Researcher: The target is a DUF721 domain-containing protein from Bacteroidales, possibly a single domain of it: MKRKKAEPIDNILARYLRHIGLETPLNQYRLINAWALVVGENIAKKTKDIYIKNQTLCVSLQSPALRSDLQMKRQTLIARLNATVGTQVIVDIHFT

The starting design is an 86-residue minibinder: SNQEKTNAFILNLFKYLLREGRRIVRRARRAGKKAKPKAIREVRKLFKRGKRLARKAVKSKKVLDLILEVFQAVEHILIQQIKDIQ

In silico complex, binder last:
Amino acid sequence: MKRKKAEPIDNILARYLRHIGLETPLNQYRLINAWALVVGENIAKKTKDIYIKNQTLCVSLQSPALRSDLQMKRQTLIARLNATVGTQVIVDIHFT
Amino acid sequence: SNQEKTNAFILNLFKYLLREGRRIVRRARRAGKKAKPKAIREVRKLFKRGKRLARKAVKSKKVLDLILEVFQAVEHILIQQIKDIQ
């Protein structure tokens, strides 16, 4: 008799979402929510707009100085954001 | 097991929320942009009830937080689809 363990519910839901074609939008949603976790609350509240288009995270910021600072960290932010979601969601960040 | 029964309940609840949510979106698409505010309210009400049922069914806070993240993500996706109606 085979001993059965309950599969974690998040795996069950993720598989169902993949089946119905919503896995990519879910991962994009998760990545956008990871922005505040990665950059911290102070920077997150200075973000005017954030969305994903063509595997690029588009971020509008309130100040040129903040934009310049984050631009210098672009590659690190891409890596940390994707790592937080656990898959490669974006390949680039465009700051405006 | 009791965990398997809970998982089945949550999956069935999620399927129901998605089916009903997509029905709301489809109806709003047929009715046009004037239907957007009502459709958004209907999706929010639907998912509010769904989250309440999930909270009653799931005792582990860690597991519940994972489920609610998925519910919230799908609610957001459906609301965005409504907002995109021309």
């Amino acid at each position: 008799m085979k001993r059965k363990k309950a599969e974690p519910i998040d795996n069950i839901l993720a598989r169902y979402l993949r089946h119905i074609g919503l896995e990519t939008p879910l991962n994009q949603y998760r990545l956008i929510n990871a922005w505040a976790l990665v950059v911290g609350e102070n920077i997150a509240k200075k973000t005017k707009d954030i969305y994903i288009k063509n595997q690029t995270l588009c971020v509008s910021l309130q100040s040129p100085a903040l934009r310049s600072d984050l631009q210098m960290k672009r590659q690190t932010l891409i890596a940390r954001l994707n790592a937080t979601v656990g898959t490669q969601v974006i390949v680039d960040i465009h700051f405006t | 097991s009791n965990q398997e029964k809970t998982n089945a309940f949550i999956l069935n609840l999620f399927k129901y929320l998605l089916r009903e949510g997509r029905r709301i979106v489809r109806r709003a698409r047929r009715a046009g942009k004037k239907a957007k505010p009502k459709a958004i309210r209907e999706v929010r009400k639907l998912f509010k009830r769904g989250k309440r049922l999930a909270r009653k069914a799931v005792k582990s806070k860690k597991v519940l937080d994972l489920i609610l993240e998925v519910f919230q993500a799908v609610e957001h996706i459906l609301i965005q689809q409504i907002k995109d109606i021309q």

Where do they meet?

Modeller: The structures and binding outcomes here are all computed predictions, not measurements. The site is mostly helical. Binder helix 1 lies along target loop residues A6 and E7 and a hydrophobic face including I9, I12, L13, Y16 and L17. Binder helix 3 runs from target I9 and D10 to P25, Y29 and R30.

Researcher: Binder N7, in helix 1, hydrogen-bonds to the backbone of target E7 and rests against I9 and I12. How should N7→Y rank against the parent, meaning the best design so far?

Modeller: Far below it in predicted binding. The mutant has no reliable pose, so its contacts are unknown. A bulky ring probably cannot reproduce the short amide's backbone hydrogen bond.

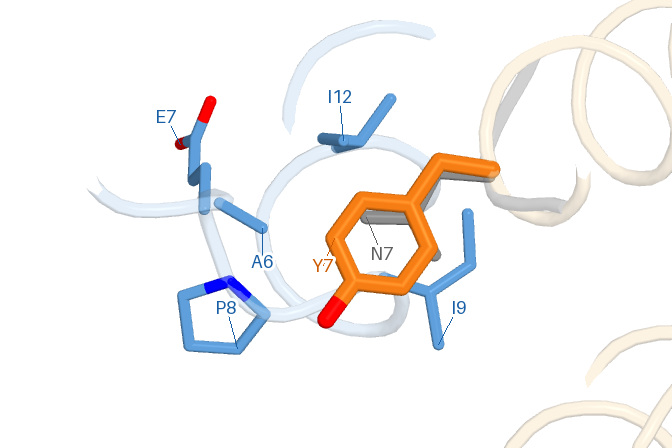
N7→Y laid onto the parent's pose, with the old side chain gray, the new one orange, and target A6, E7, P8, I9 and I12 blue. Dashes in these pictures mark polar contacts in a single prediction; a bond that most other predictions lack is treated as absent in the text.

Researcher: Binder L78, in helix 3, has no steady target contact. Is the L78→F mutant a stronger or weaker binder?

Modeller: Weaker, as predicted, and the complex becomes uncertain. Target contacts don't explain this, though the larger ring might disturb the binder's own packing.

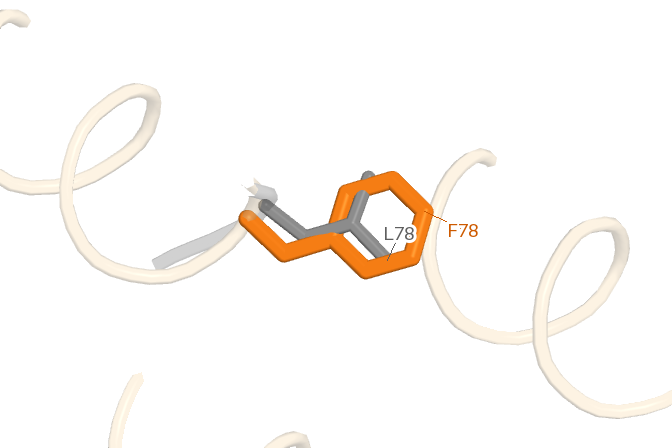
L78→F, with no target residue close enough to draw.

Researcher: Before I order N7→V, which replaces the amide bonded to target E7, does it hurt binding?

Modeller: Yes, predicted binding suffers badly, and no dependable pose emerges. Valine is compact, so bulk alone is an unlikely explanation. Both valine and tyrosine remove the amide, suggesting that its hydrogen bond matters.

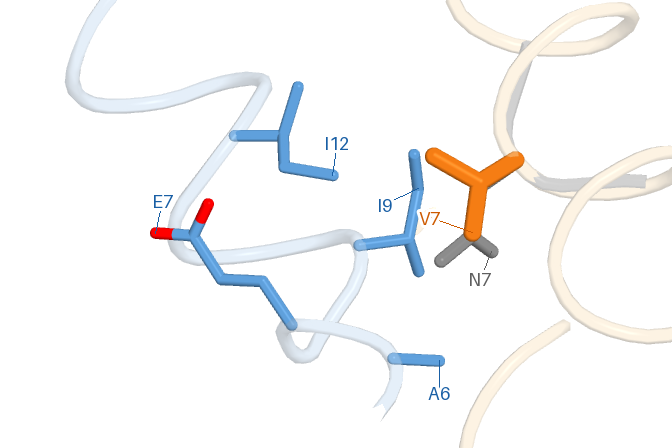
N7→V laid onto the parent's pose, beside target A6, E7, I9 and I12.

Researcher: Binder V63, in helix 3, just grazes target I9. Where does V63→S rank?

Modeller: Above the parent in predicted binding, so it becomes the new parent. Serine also grazes I9, while binder L18 loses contact with target I20. Those contacts don't explain the gain. A small polar group may simply suit this edge of the site.

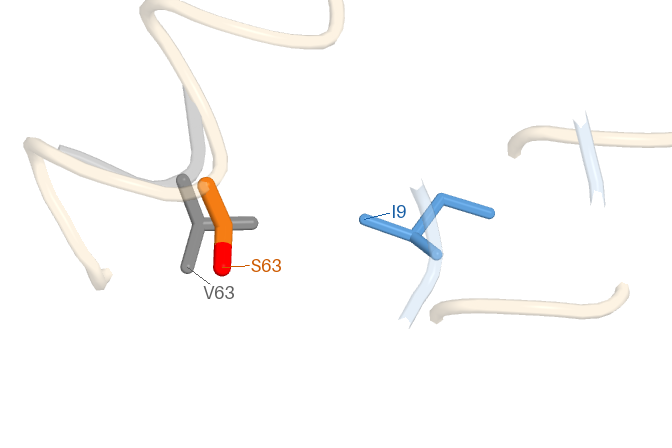
V63→S beside target I9.

Researcher: Binder K15, in helix 1, lies against target Y16. Does K15→Y bind more strongly or more weakly?

Modeller: Much more weakly, by the prediction, and the mutant cannot be placed with confidence. Lysine's flexible chain can lie along an aromatic face, where a second rigid ring may not fit.

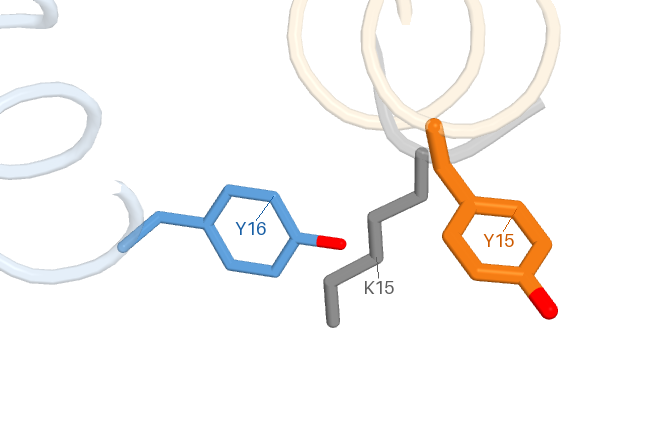
K15→Y beside target Y16.

Researcher: Binder L11, in helix 1, contacts target I12 and Y16. Would L11→V hurt?

Modeller: Yes, binding is expected to suffer. Valine only brushes target I9, I12 and L13, and the Y16 contact is gone. It is probably too short to fill the space, and its branching near the backbone is less favorable in a helix.

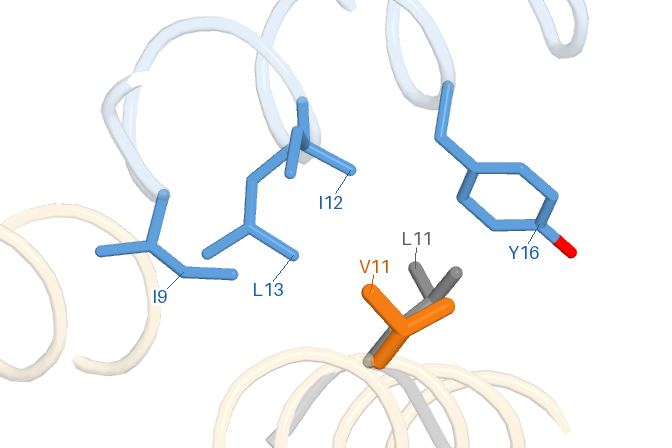
L11→V among target I9, I12, L13 and Y16.

Researcher: Binder E4, early in helix 1, rests on target A6. How does E4→D rank?

Modeller: About level in predicted binding, so the parent stays. Aspartate keeps the charge but is shorter and hardly reaches A6, which suggests that this contact contributes little.

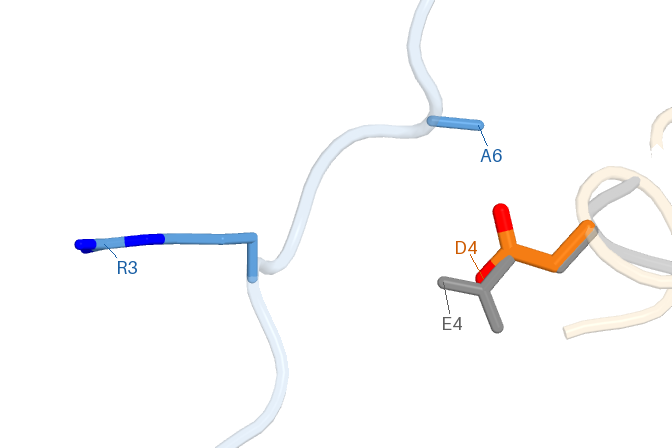
E4→D near target R3 and A6.

Researcher: Binder F14, in helix 1, nestles against target L13, Y16 and L17. Is F14→Q stronger or weaker?

Modeller: Weaker in the prediction. Glutamine keeps L13 and Y16 but loses L17, while binder I10 picks up target L13. A polar amide is probably a poor replacement for a broad ring on this hydrophobic patch.

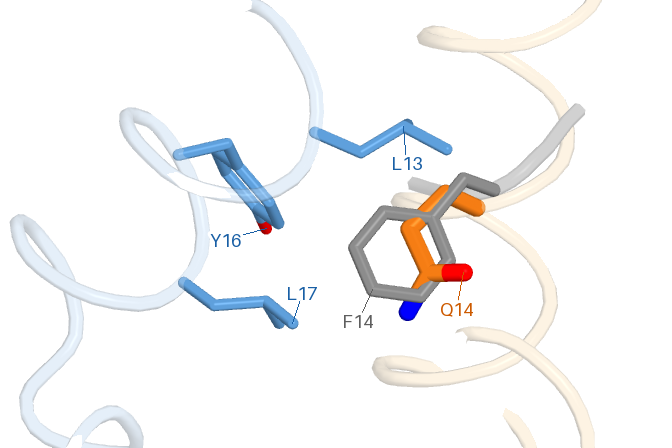
F14→Q against target L13, Y16 and L17.

Researcher: Binder I10, also in helix 1, touches target I9. Before I10→F goes on the order sheet, does it harm binding?

Modeller: Yes, the predicted loss is large. There is no trustworthy pose to inspect, but the ring may be too big for the space beside target I9.

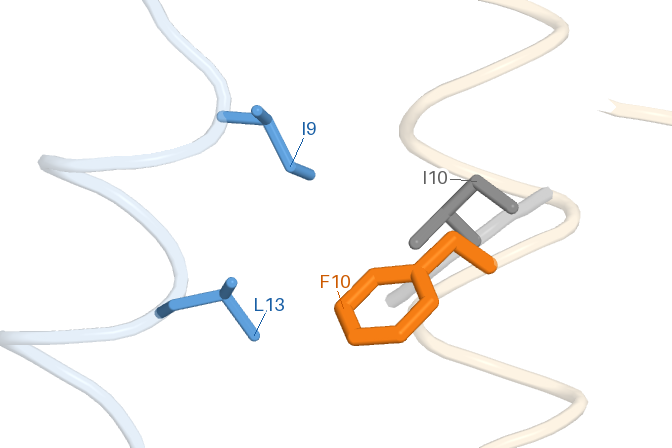
I10→F near target I9 and L13.

Researcher: Binder I77, in helix 3, sits against target P25. How should I77→M rank?

Modeller: Above the parent in computed binding, and it is carried forward with S63. Methionine keeps P25 and also reaches target L22. Binder V70 trades target L13 for L17, binder Q72 gains target Y29, and binder A73 gains target L26. The longer, unbranched chain may let helix 3 settle more snugly.

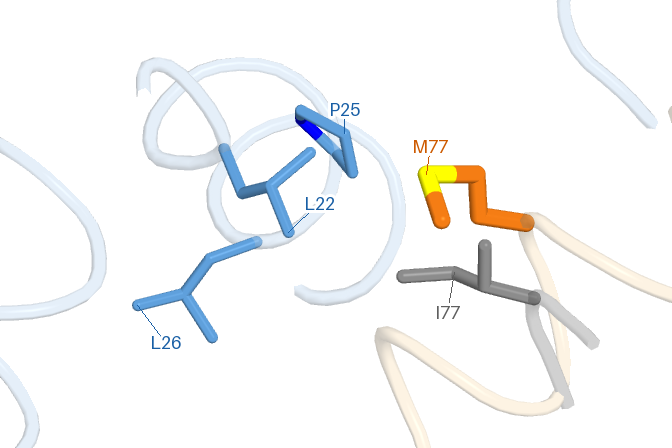
I77→M with target L22, P25 and L26.

Researcher: Back at binder K15, which lies on target Y16, is K15→R stronger or weaker?

Modeller: Neither, it is predicted to be about on par, so lysine stays. Arginine keeps Y16, though binder E4 loses target A6 and binder L11 loses target I12. Given the tyrosine result, the position seems to prefer a long, flexible, positively charged side chain.

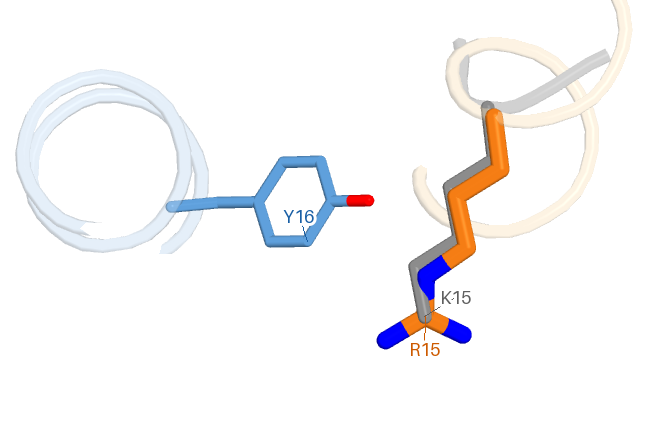
K15→R beside target Y16.

Researcher: In the current parent, binder E4 touches target A6 and forms a salt bridge with target K4. Does E4→W hurt?

Modeller: No, it is essentially neutral in the prediction, and is not kept. Tryptophan holds A6 without the salt bridge, and binder V70 regains target L13. With both aspartate and tryptophan tolerated, this position looks peripheral.

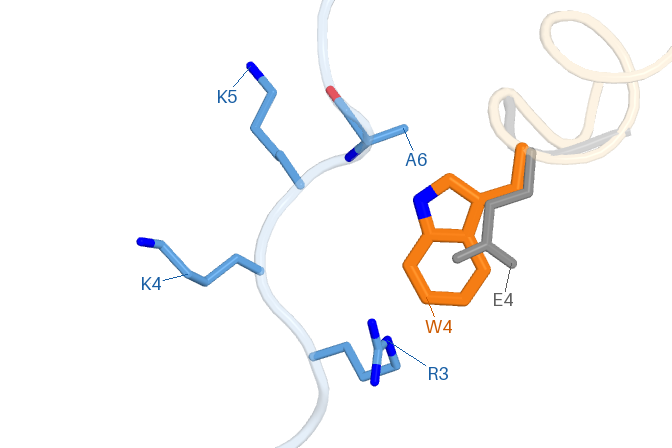
E4→W alongside target R3, K4, K5 and A6.

Researcher: Binder D84, near the end of helix 3, makes no consistent target contact. Where does D84→E rank?

Modeller: Level with the parent in predicted binding, so aspartate stays. Glutamate finds no steady partner either, and keeping the same charge outside the interface probably changes little.

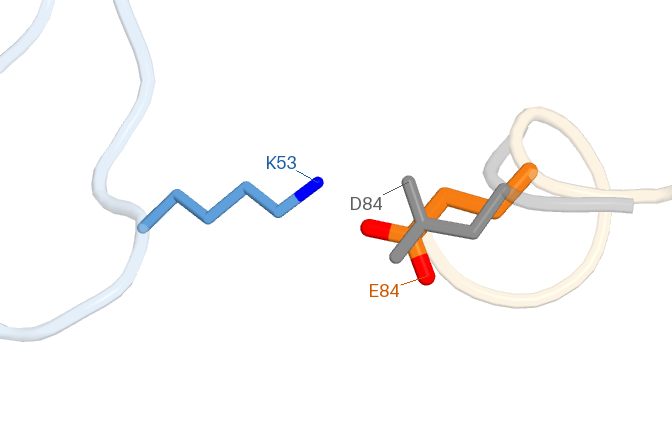
D84→E with target K53.

Researcher: Binder L66, in helix 3, leans on target D10. Is L66→F a stronger or weaker binder?

Modeller: Stronger, as modelled, and it becomes the parent. Phenylalanine keeps D10 and adds target L13, while binder S63 now hydrogen-bonds to target D10. The ring probably covers more hydrophobic surface, and the new hydrogen bond may contribute too.

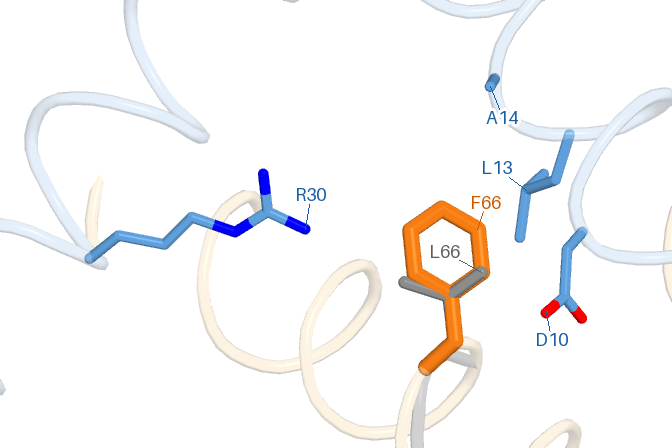
L66→F among target D10, L13, A14 and R30.

Researcher: Next door, binder I67 contacts target I9. If I order I67→V, should I expect binding to suffer?

Modeller: No, the predicted effect is about neutral, and the parent is unchanged. Valine touches both I9 and L13 on the target, so a slightly smaller hydrophobic side chain appears sufficient.

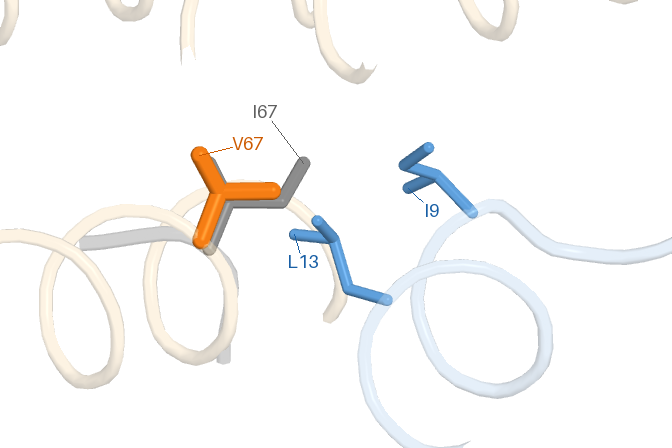
I67→V beside target I9 and L13.

Researcher: Binder F14 still contacts target L13, Y16 and L17. How does F14→T rank against the parent?

Modeller: Below it in predicted binding. Like glutamine, threonine keeps L13 and Y16 but loses L17. The hydrogen bond from binder S63 to target D10 also disappears. Both swaps suggest that spanning this patch takes a large hydrophobic side chain.

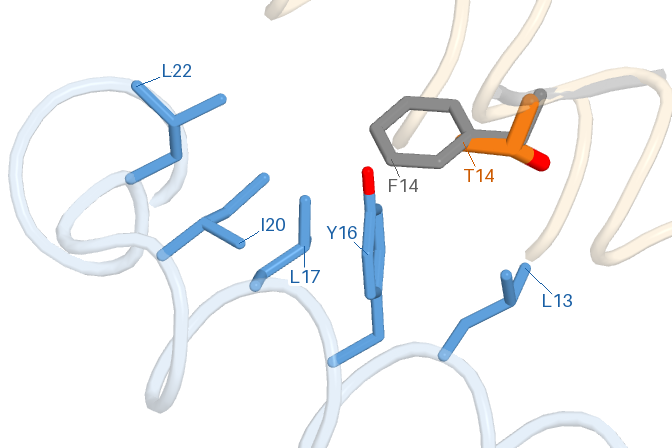
F14→T with target L13, Y16, L17, I20 and L22.

Researcher: Which design is best overall?

Modeller: The mutant carrying V63→S + I77→M + L66→F, predicted to bind far better than the start, with a confidently modelled interface: SNQEKTNAFILNLFKYLLREGRRIVRRARRAGKKAKPKAIREVRKLFKRGKRLARKAVKSKKSLDFILEVFQAVEHMLIQQIKDIQ

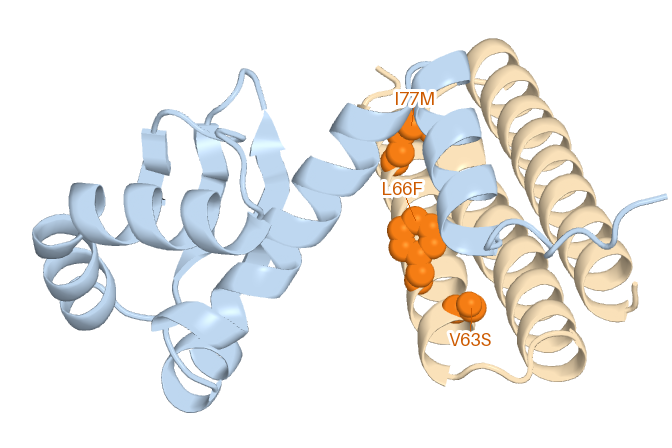
The final complex, with the target pale blue, the binder pale orange and the side chains that differ from the start as orange spheres.

Researcher: What does this target want from a binder?

Modeller: The predictions favor two helices covering its hydrophobic face, with polar contacts at the edges. On binder helix 1, they favor N7 for its bond to the target E7 backbone, I10 against target I9, leucine's reach at 11, and F14 across target L13, Y16 and L17. Lysine or arginine at binder 15 suits target Y16.

On binder helix 3, they favor a small polar S63 by target D10, an aromatic F66 reaching target L13, and a flexible M77 against target L22 and P25. Isoleucine or valine serves at binder 67. Binder E69 pairs with target R30, and binder Q72, A73 and H76 meet target Y29, though no swap tests these.

Binder positions 4 and 84 tolerate the swaps tried, without gain. The predictions argue against replacing the binder's N7, shortening L11, making F14 smaller and polar, or putting aromatic rings at 10, 15 or 78.